The target is a bacterial 4,5-dioxygenase, or possibly one domain of it. The site is a patch made mostly of loops, with a few strand and helix residues, and the binder is an antibody Fv.

Target sequence: MFHAHVYFDLPQLDLAEQVRQRIITERKADILAIYPLVPRLVGPHDKPMFEMHFADNQTGFIDWLDQHREGLSVLIHPVSANELDDHTVHARWLGQQLPVHTAIFTARR

Starting design: VH: QVQLVQSGAEVKKPGSSVKVSCKASGYTFTNYAISWVRQAPGQGLEYLGIIYLLFDFINYNEKFKGRVTITADKSTSTAYMELSSLRSEDTAVYYCARIPIIRDDPNYDFDVWGQGTMVTVSS VL: DVVMTQSPLSLPVTLGQPASISCRSSQSLLEWNGDTQLYWFQQRPGQSPRRLIYKVSNRSSGVPDRFSGSGSGTDFTLKISRVEAEDVGVYYCMQDLGVEETFGQGTKLEIK

In silico complex, binder last:
Amino acid sequence: MFHAHVYFDLPQLDLAEQVRQRIITERKADILAIYPLVPRLVGPHDKPMFEMHFADNQTGFIDWLDQHREGLSVLIHPVSANELDDHTVHARWLGQQLPVHTAIFTARR
Amino acid sequence: QVQLVQSGAEVKKPGSSVKVSCKASGYTFTNYAISWVRQAPGQGLEYLGIIYLLFDFINYNEKFKGRVTITADKSTSTAYMELSSLRSEDTAVYYCARIPIIRDDPNYDFDVWGQGTMVTVSS
Amino acid sequence: DVVMTQSPLSLPVTLGQPASISCRSSQSLLEWNGDTQLYWFQQRPGQSPRRLIYKVSNRSSGVPDRFSGSGSGTDFTLKISRVEAEDVGVYYCMQDLGVEETFGQGTKLEIK
């Protein structure tokens, strides 16, 4: 299982919602869950974002997402017991890589 | 101690403007948004707008578009709300309140509102 | 736009008796991490509003344990187990899911 985070700046709120709605409309079968925009900072994320969950890339979902993210950065990572590794060494980025604030993963331990 | 201290009560003529200040202390000013809300006599709370300092972003209630201007001075930790073209219906108590930008802020245990600023619009 | 609807709008209560206030949102307030962005505020006469409950059920610092919040999805409840004279005021639910906040209409609690 994978998580994807689509990042946006608040002036891009409408664009981010368009990307989110397009995923729902065109790729619903590829996602296990998709969540509302979070116009705040949460966890390790450096910008506002929305999150989705998907099982695998068997249908080419990642390539489709890269073509339809409208220039927004996307973090894709696996889900394991090691959140630090998931968000760093095992992470994949679409578009510009952003800082990931990893201190939260060590503080929780 | 976390505080939002607002400027004092004002009496204004119709057609004029009012600028209310909201000075923050006791916390990292940029980690919170400042929301502006008003309350006419006997009425509920009405959202005016919000400034997200960390994001350099302002949202206004469309009802007030063109009449409300929200600003901030980070060096003095002070937010401002200016309402122009005042009418008698703008008679209200105006509040500022802080809203967390960081959802998991470890100091997230207490919400803070300013004391309110009574603005009376009369001829 | 998220619309918040409170019921009742006027709530006369006998001292020492329980009180219950309902709030409904026009859409789910659930975020990705399992938190629900629903808040309760109290405004005593002549005072600024103060937050009682954050994220549905968590009491803010200094709030008596006779106040409790519950609910999920779109339906939420504020309860006061034993109303005291100091509880007189107006109670608001509020959502904080988007960039702007939306308040319910308010529920005026009075001692009858």

The site centers on the target loop from Pro36 to Gly43, with Leu10, Pro11 and Tyr35 among its neighbors. Numbering is sequential along each chain, with no antibody scheme applied. All structures and binding changes here are computed predictions, not measurements. Each candidate is compared with the template, meaning the best design so far.

## Candidate 1: heavy Ile102Phe, light Gly98Thr

Heavy Ile102 rests against target Leu41, while light Gly98 grazes target Pro39 and Arg40. Is heavy Ile102Phe with light Gly98Thr a neutral change?

Result: No, it is predicted to be beneficial, and both mutations enter the template. Phe102 keeps the Leu41 contact, and Thr98 makes a backbone hydrogen bond to Arg40 as heavy Pro100 loses one. Light Glu31 also settles against target Val38. Either mutation could be responsible for the gain.

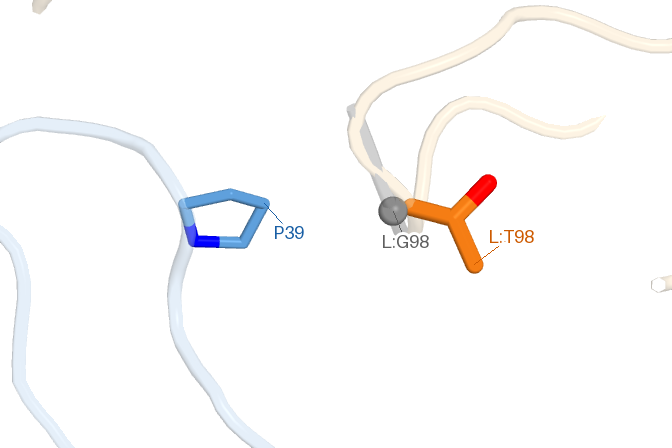
Light Gly98Thr beside target Pro39, with the old residue gray, the new one orange and the target blue. Each close-up shows one of several predicted models, with close polar atoms joined by dashes; a bond that most other predictions lack is treated as absent in the text.

## Candidate 2: light Asp96Trp, Thr98Leu

Both positions engage target Arg40, Asp96 through a salt bridge and Thr98 through a backbone hydrogen bond. Do light Asp96Trp and Thr98Leu make the binder stick better?

Result: No, predicted binding is far worse, and the binder cannot be placed reliably. Trading the arginine's charge partner for a bulky ring is a plausible cause, though the leucine may contribute.

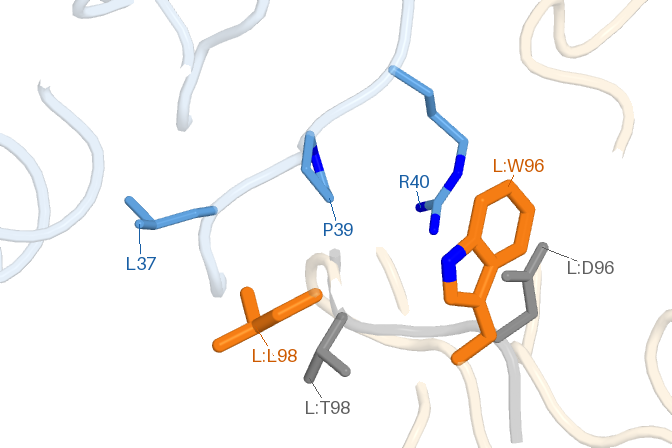
Light Asp96Trp and Thr98Leu near target Leu37, Pro39 and Arg40.

## Candidate 3: heavy Arg103Leu, light Val99Ile

Heavy Arg103 lies against target Val42 and, despite their like charges, Arg40; its backbone hydrogen-bonds to that of Leu41. Light Val99 touches target Leu13 and Pro39. What is the binding outcome of heavy Arg103Leu with light Val99Ile?

Result: A large predicted reduction, with no dependable pose. Leucine lacks arginine's reach and isoleucine needs more room than valine, so either could spoil the fit.

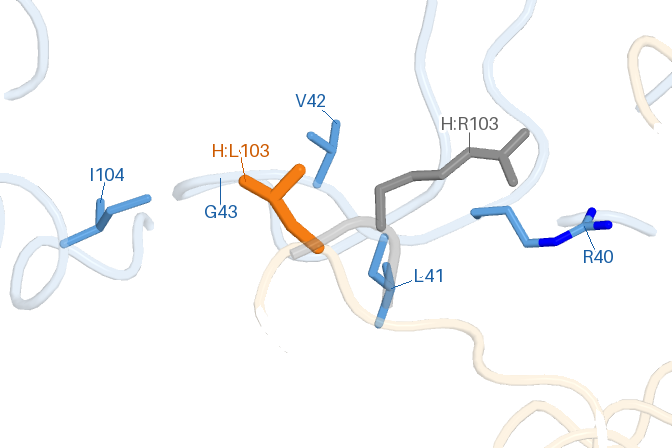
Heavy Arg103Leu, laid onto the template's pose, near target Arg40, Leu41, Val42 and Gly43.

## Candidate 4: heavy Arg103Ser, light Trp32Pro

Light Trp32 covers target Tyr35, Val42, Met49 and Glu51, while heavy Arg103 follows the central loop. If built, would heavy Arg103Ser with light Trp32Pro beat the template?

Result: Probably not; it is predicted to fall far short. No clear binding arrangement emerges. Two large side chains disappear at once, and proline may also distort CDR-L1.

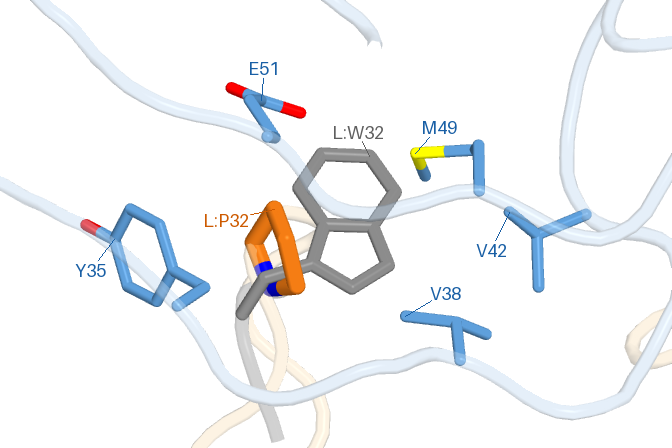
Light Trp32Pro with target Tyr35, Val38, Val42, Met49 and Glu51.

## Candidate 5: heavy Phe57Ile, Asp104His

Phe57 sits on target Leu10 and Pro11, and Asp104 hydrogen-bonds to the backbone of target Gly43. Do heavy Phe57Ile and Asp104His leave binding unchanged?

Result: No, they are predicted to be highly detrimental, and the pose becomes uncertain. The pair removes both a flat packing surface and a charged hydrogen-bond acceptor, and their effects cannot be separated here.

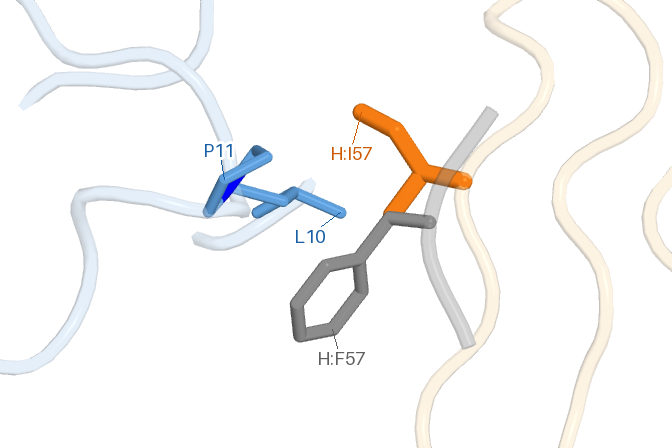
Heavy Phe57Ile, laid onto the template's pose, beside target Leu10 and Pro11.

## Candidate 6: light Glu101Leu

Glu101, in CDR-L3, has no steady contact with the target. Does light Glu101Leu tighten the binder's grip?

Result: No, predicted binding stays roughly where it was, and the template is kept. The leucine only brushes target Arg40, which probably explains why losing a charge here matters so little.

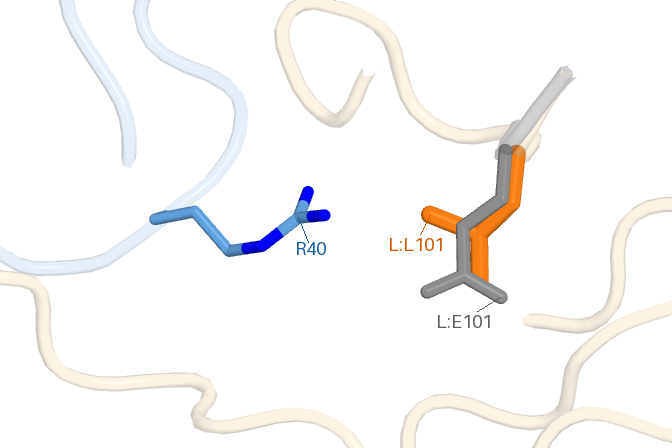
Light Glu101Leu near target Arg40.

## Candidate 7: heavy Phe57Leu, light Trp32Tyr

Heavy Phe57 meets target Leu10 and Pro11, while light Trp32 spans the patch around target Tyr35. What happens to binding with heavy Phe57Leu and light Trp32Tyr?

Result: A steep predicted drop, leaving no trustworthy pose. Both swaps look conservative, but leucine is not flat and tyrosine brings a hydroxyl on a smaller ring, so shape may matter at either spot.

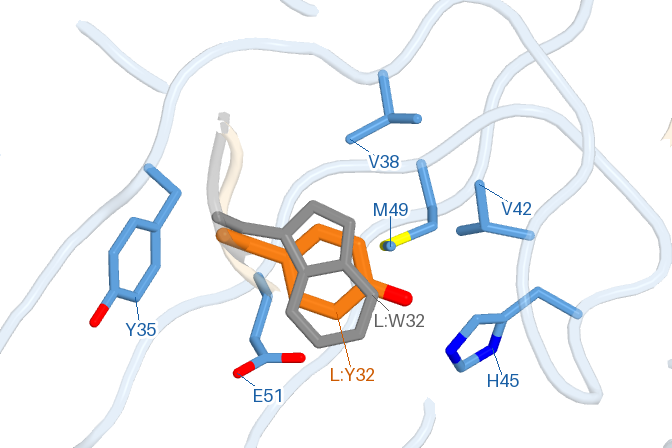
Light Trp32Tyr with target Tyr35, Val38, Val42, His45, Met49 and Glu51.

## Candidate 8: heavy Tyr52Leu, Phe55Tyr

In CDR-H2, Tyr52 touches target Leu10 and Arg40 and hydrogen-bonds to the latter. Phe55 nestles among target Leu10, Leu41 and Pro48. Would heavy Tyr52Leu with Phe55Tyr outdo the template?

Result: Probably not; its computed binding is far weaker, and its placement is unresolved. Leucine cannot make the tyrosine's hydrogen bond, and a hydroxyl at 55 may sit poorly among nonpolar neighbors.

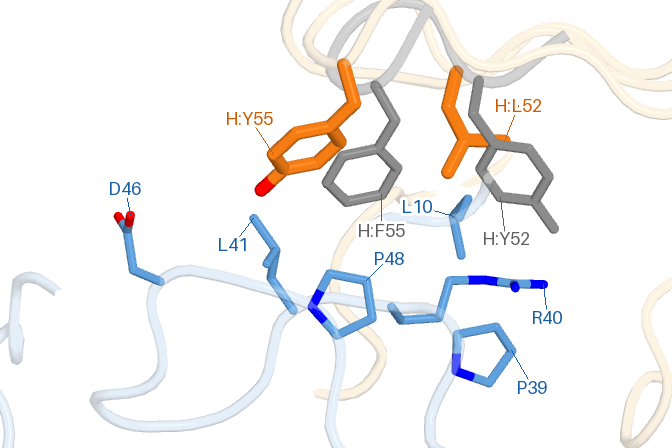
Heavy Tyr52Leu and Phe55Tyr, laid onto the template's pose, near target Leu10, Arg40, Leu41 and Pro48.

## Candidate 9: light Glu31Met

Glu31, in CDR-L1, leans on target Val38. Is light Glu31Met neutral for binding?

Result: No, it is predicted to be very damaging, with no settled pose. Methionine would seem a natural neighbor for valine, so the contacts do not explain this loss.

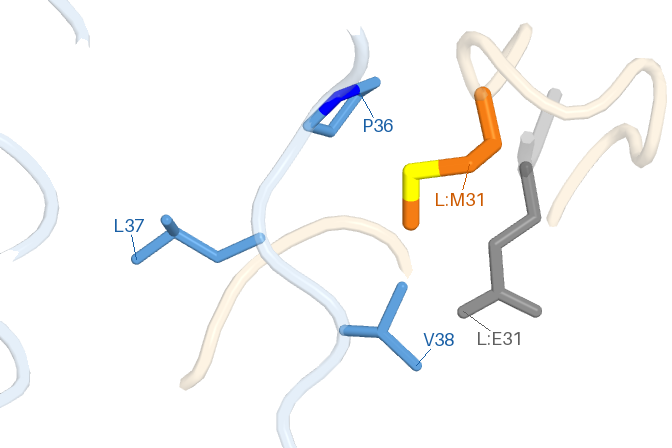
Light Glu31Met, laid onto the template's pose, near target Pro36, Leu37 and Val38.

## Candidate 10: heavy Phe57Tyr, Phe102Thr

Phe57 covers target Leu10 and Pro11, and Phe102 presses on target Leu41. Do heavy Phe57Tyr and Phe102Thr help the binder stick?

Result: No, modelled binding is about the same, so the template stands. Tyr57 keeps both contacts, probably because the ring survives. Thr102 only skims Leu41, and heavy Ile101 stops packing against it, suggesting that some of this packing is dispensable.

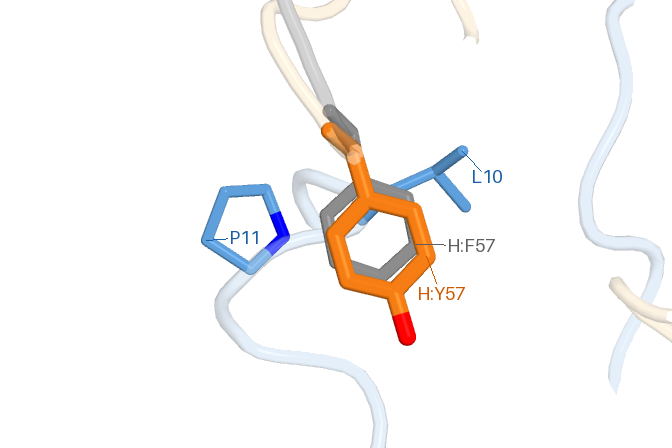
Heavy Phe57Tyr beside target Leu10 and Pro11.

## Candidate 11: heavy Ile99Gln, light Trp32Ser

Heavy Ile99 hardly reaches target Arg40, whereas light Trp32 contacts target Tyr35, Val42, Met49 and Glu51. How does binding respond to heavy Ile99Gln with light Trp32Ser?

Result: A predicted reduction. Gln99 remains marginal, and Ser32 keeps only Tyr35 and Glu51. Light Asn33 takes over Val42, and heavy Pro100 regains its backbone bond to Arg40. These contacts do not reveal which mutation is costly.

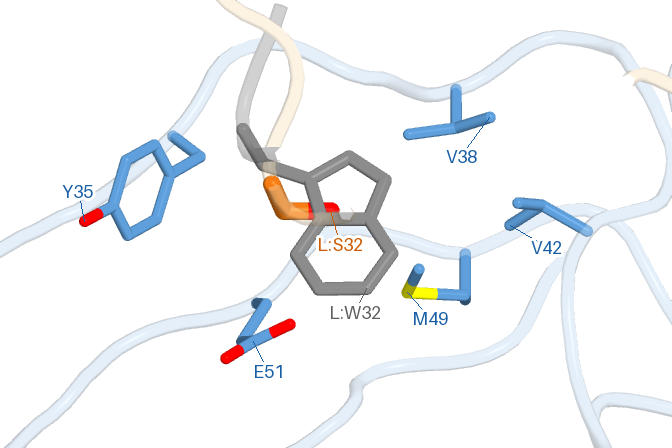
Light Trp32Ser with target Tyr35, Val38, Val42, Met49 and Glu51.

## Candidate 12: heavy Asp104Leu

Asp104 links CDR-H3 to the backbone of target Gly43 through a hydrogen bond. Would a heavy Asp104Leu variant beat the template?

Result: Probably not; it is expected to fall well short. Leucine scarcely meets Gly43, and heavy Ile101 loses its packing on target Leu41. Candidate 10 tolerates that second loss, so the missing hydrogen bond is the likelier cause.

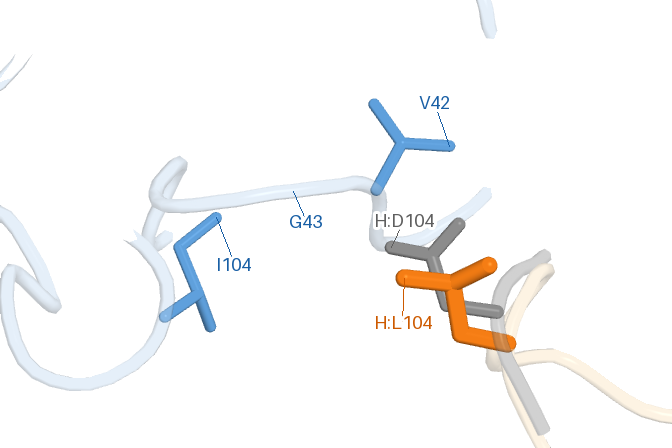
Heavy Asp104Leu near target Val42, Gly43 and Ile104.

## Candidate 13: heavy Phe57Ser, Ile101Met

Phe57 lies over target Leu10 and Pro11. Ile101 holds target Leu41 through packing and a hydrogen bond between backbones. Is heavy Phe57Ser with Ile101Met a neutral change?

Result: No, the predicted harm is large, and no reliable pose remains. Every candidate lacking a ring at heavy 57 has fared badly, suggesting that the ring matters, although each carries a second mutation.

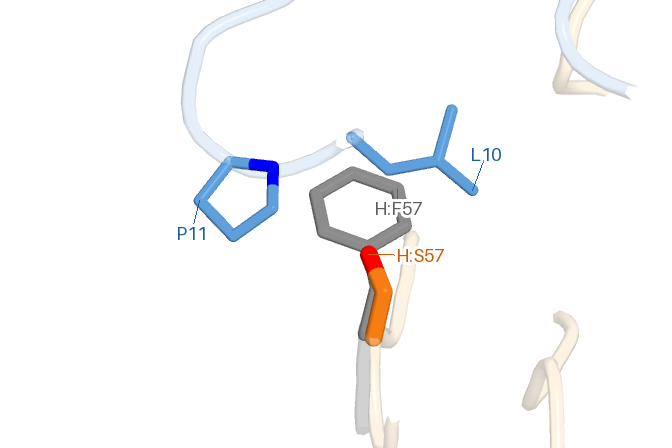
Heavy Phe57Ser, laid onto the template's pose, beside target Leu10 and Pro11.

## Candidate 14: heavy Arg103Ser, light Trp32Ser

Heavy Arg103 runs along target Arg40 to Val42, and light Trp32 covers the Tyr35 patch. Do heavy Arg103Ser and light Trp32Ser strengthen binding?

Result: No, predicted binding is far worse. Ser103 still hydrogen-bonds to the target's Leu41 backbone and touches Val42, while Ser32 meets Tyr35 and Glu51. Target Arg40 loses heavy Tyr52, gaining a salt bridge to light Glu31 and a backbone bond with light Asp96. Heavy Phe55 also leaves target Pro48. The new bonds apparently fail to make up for what is lost.

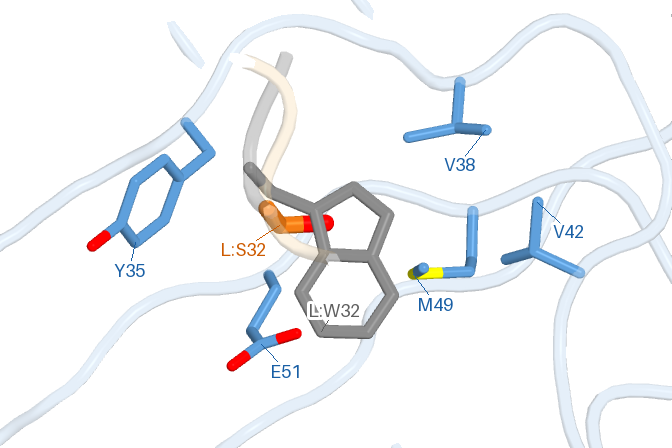
Light Trp32Ser near target Tyr35, Val38, Val42, Met49 and Glu51.

## Candidate 15: heavy Phe55Met

Phe55 occupies the nonpolar patch formed by target Leu10, Leu41 and Pro48. What is the binding outcome of heavy Phe55Met?

Result: A predicted improvement, and Met55 joins the template. It touches the same residues, while the packing of heavy Ile101 on Leu41 and of light Glu31 on target Val38 lapses. The contacts do not explain the gain, but a flexible methionine may fit better than a rigid ring.

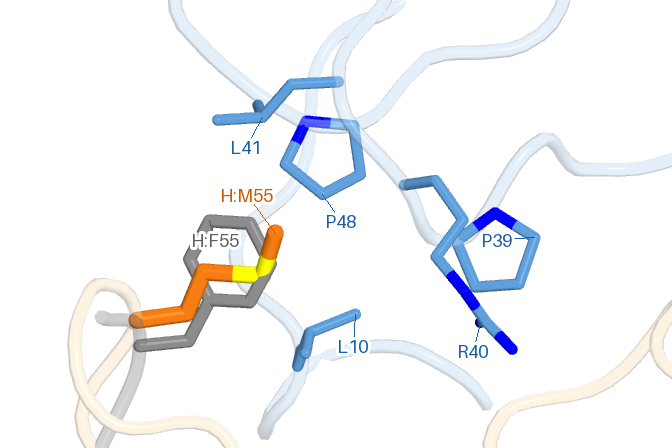
Heavy Phe55Met among target Leu10, Pro39, Arg40, Leu41 and Pro48.

## Candidate 16: light Trp32Ser, Glu101Leu

Trp32 now touches target Tyr35, Val38, Val42, Met49 and Glu51, while Glu101 has no lasting contact. Would light Trp32Ser with Glu101Leu beat the template?

Result: Most likely yes, by the prediction, and both are carried forward. Ser32 keeps Tyr35 and Glu51, light Glu31 and Asn33 cover Val38 and Val42, and heavy Ile101 packs against target Leu41 again. Leu101 grazes target Arg40, which loses its bond to light Thr98. Neighbors seem to compensate for the tryptophan, but neither mutation is tested alone on this template.

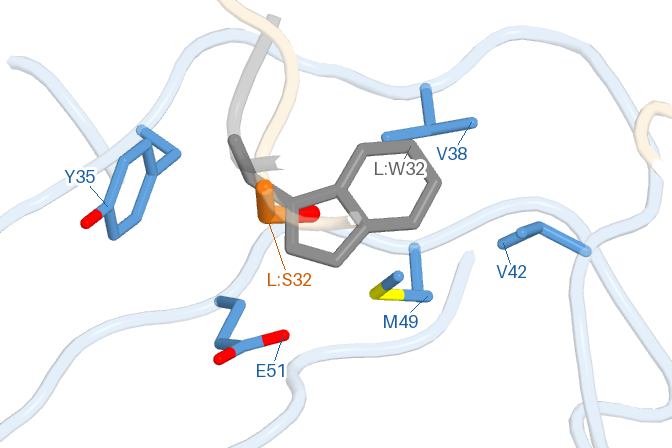
Light Trp32Ser beside target Tyr35, Val38, Val42, Met49 and Glu51.

## Candidate 17: heavy Arg103Ser

Arg103 pairs with the backbone of target Leu41 and rests on Val42 and the like-charged Arg40. Is heavy Arg103Ser neutral by itself?

Result: No, it is predicted to be strongly detrimental, leaving no convincing pose. The long side chain's packing, or its support of CDR-H3, probably outweighs any charge repulsion. Candidates 3, 4 and 14 fit that reading.

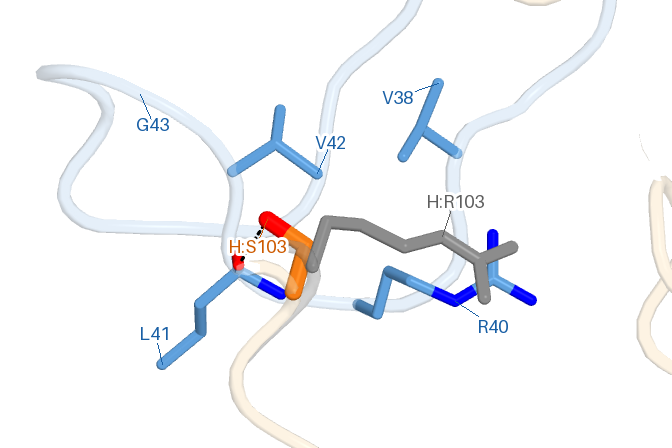
Heavy Arg103Ser near target Val38, Arg40, Leu41, Val42 and Gly43.

## What this target wants

The best design is candidate 16, predicted to bind far better than the start and with a confidently modelled interface. It carries heavy Phe55Met and Ile102Phe, plus light Trp32Ser, Gly98Thr and Glu101Leu.

Final design: VH: QVQLVQSGAEVKKPGSSVKVSCKASGYTFTNYAISWVRQAPGQGLEYLGIIYLLMDFINYNEKFKGRVTITADKSTSTAYMELSSLRSEDTAVYYCARIPIFRDDPNYDFDVWGQGTMVTVSS VL: DVVMTQSPLSLPVTLGQPASISCRSSQSLLESNGDTQLYWFQQRPGQSPRRLIYKVSNRSSGVPDRFSGSGSGTDFTLKISRVEAEDVGVYYCMQDLTVELTFGQGTKLEIK

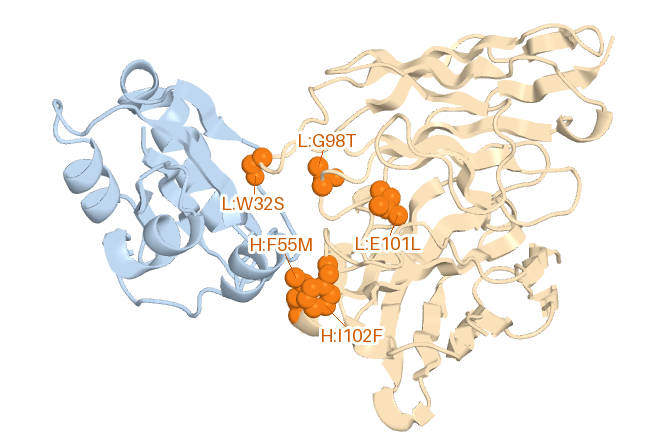
The final complex, with the target pale blue, the binder pale orange and side chains that differ from the start as orange spheres.

The predictions favor a CDR-H3 that follows the target's central loop, with heavy 101 and 103 bonding to the backbone of target Leu41. Single mutations support keeping arginine at heavy 103, aspartate at heavy 104 and glutamate at light 31. Target Arg40 appears to want polar partners in light Asp96 and heavy Tyr52, though that evidence comes from paired mutations.

Around target Leu10, the predictions favor flexible, nonpolar methionine at heavy 55 and probably an aromatic ring at heavy 57. Heavy 102 and light 101 look more forgiving, and light 32 can be as small as serine in some combinations. The changes to avoid are replacing polar contact residues with greasy ones and removing heavy Arg103 merely because it sits beside another positive charge.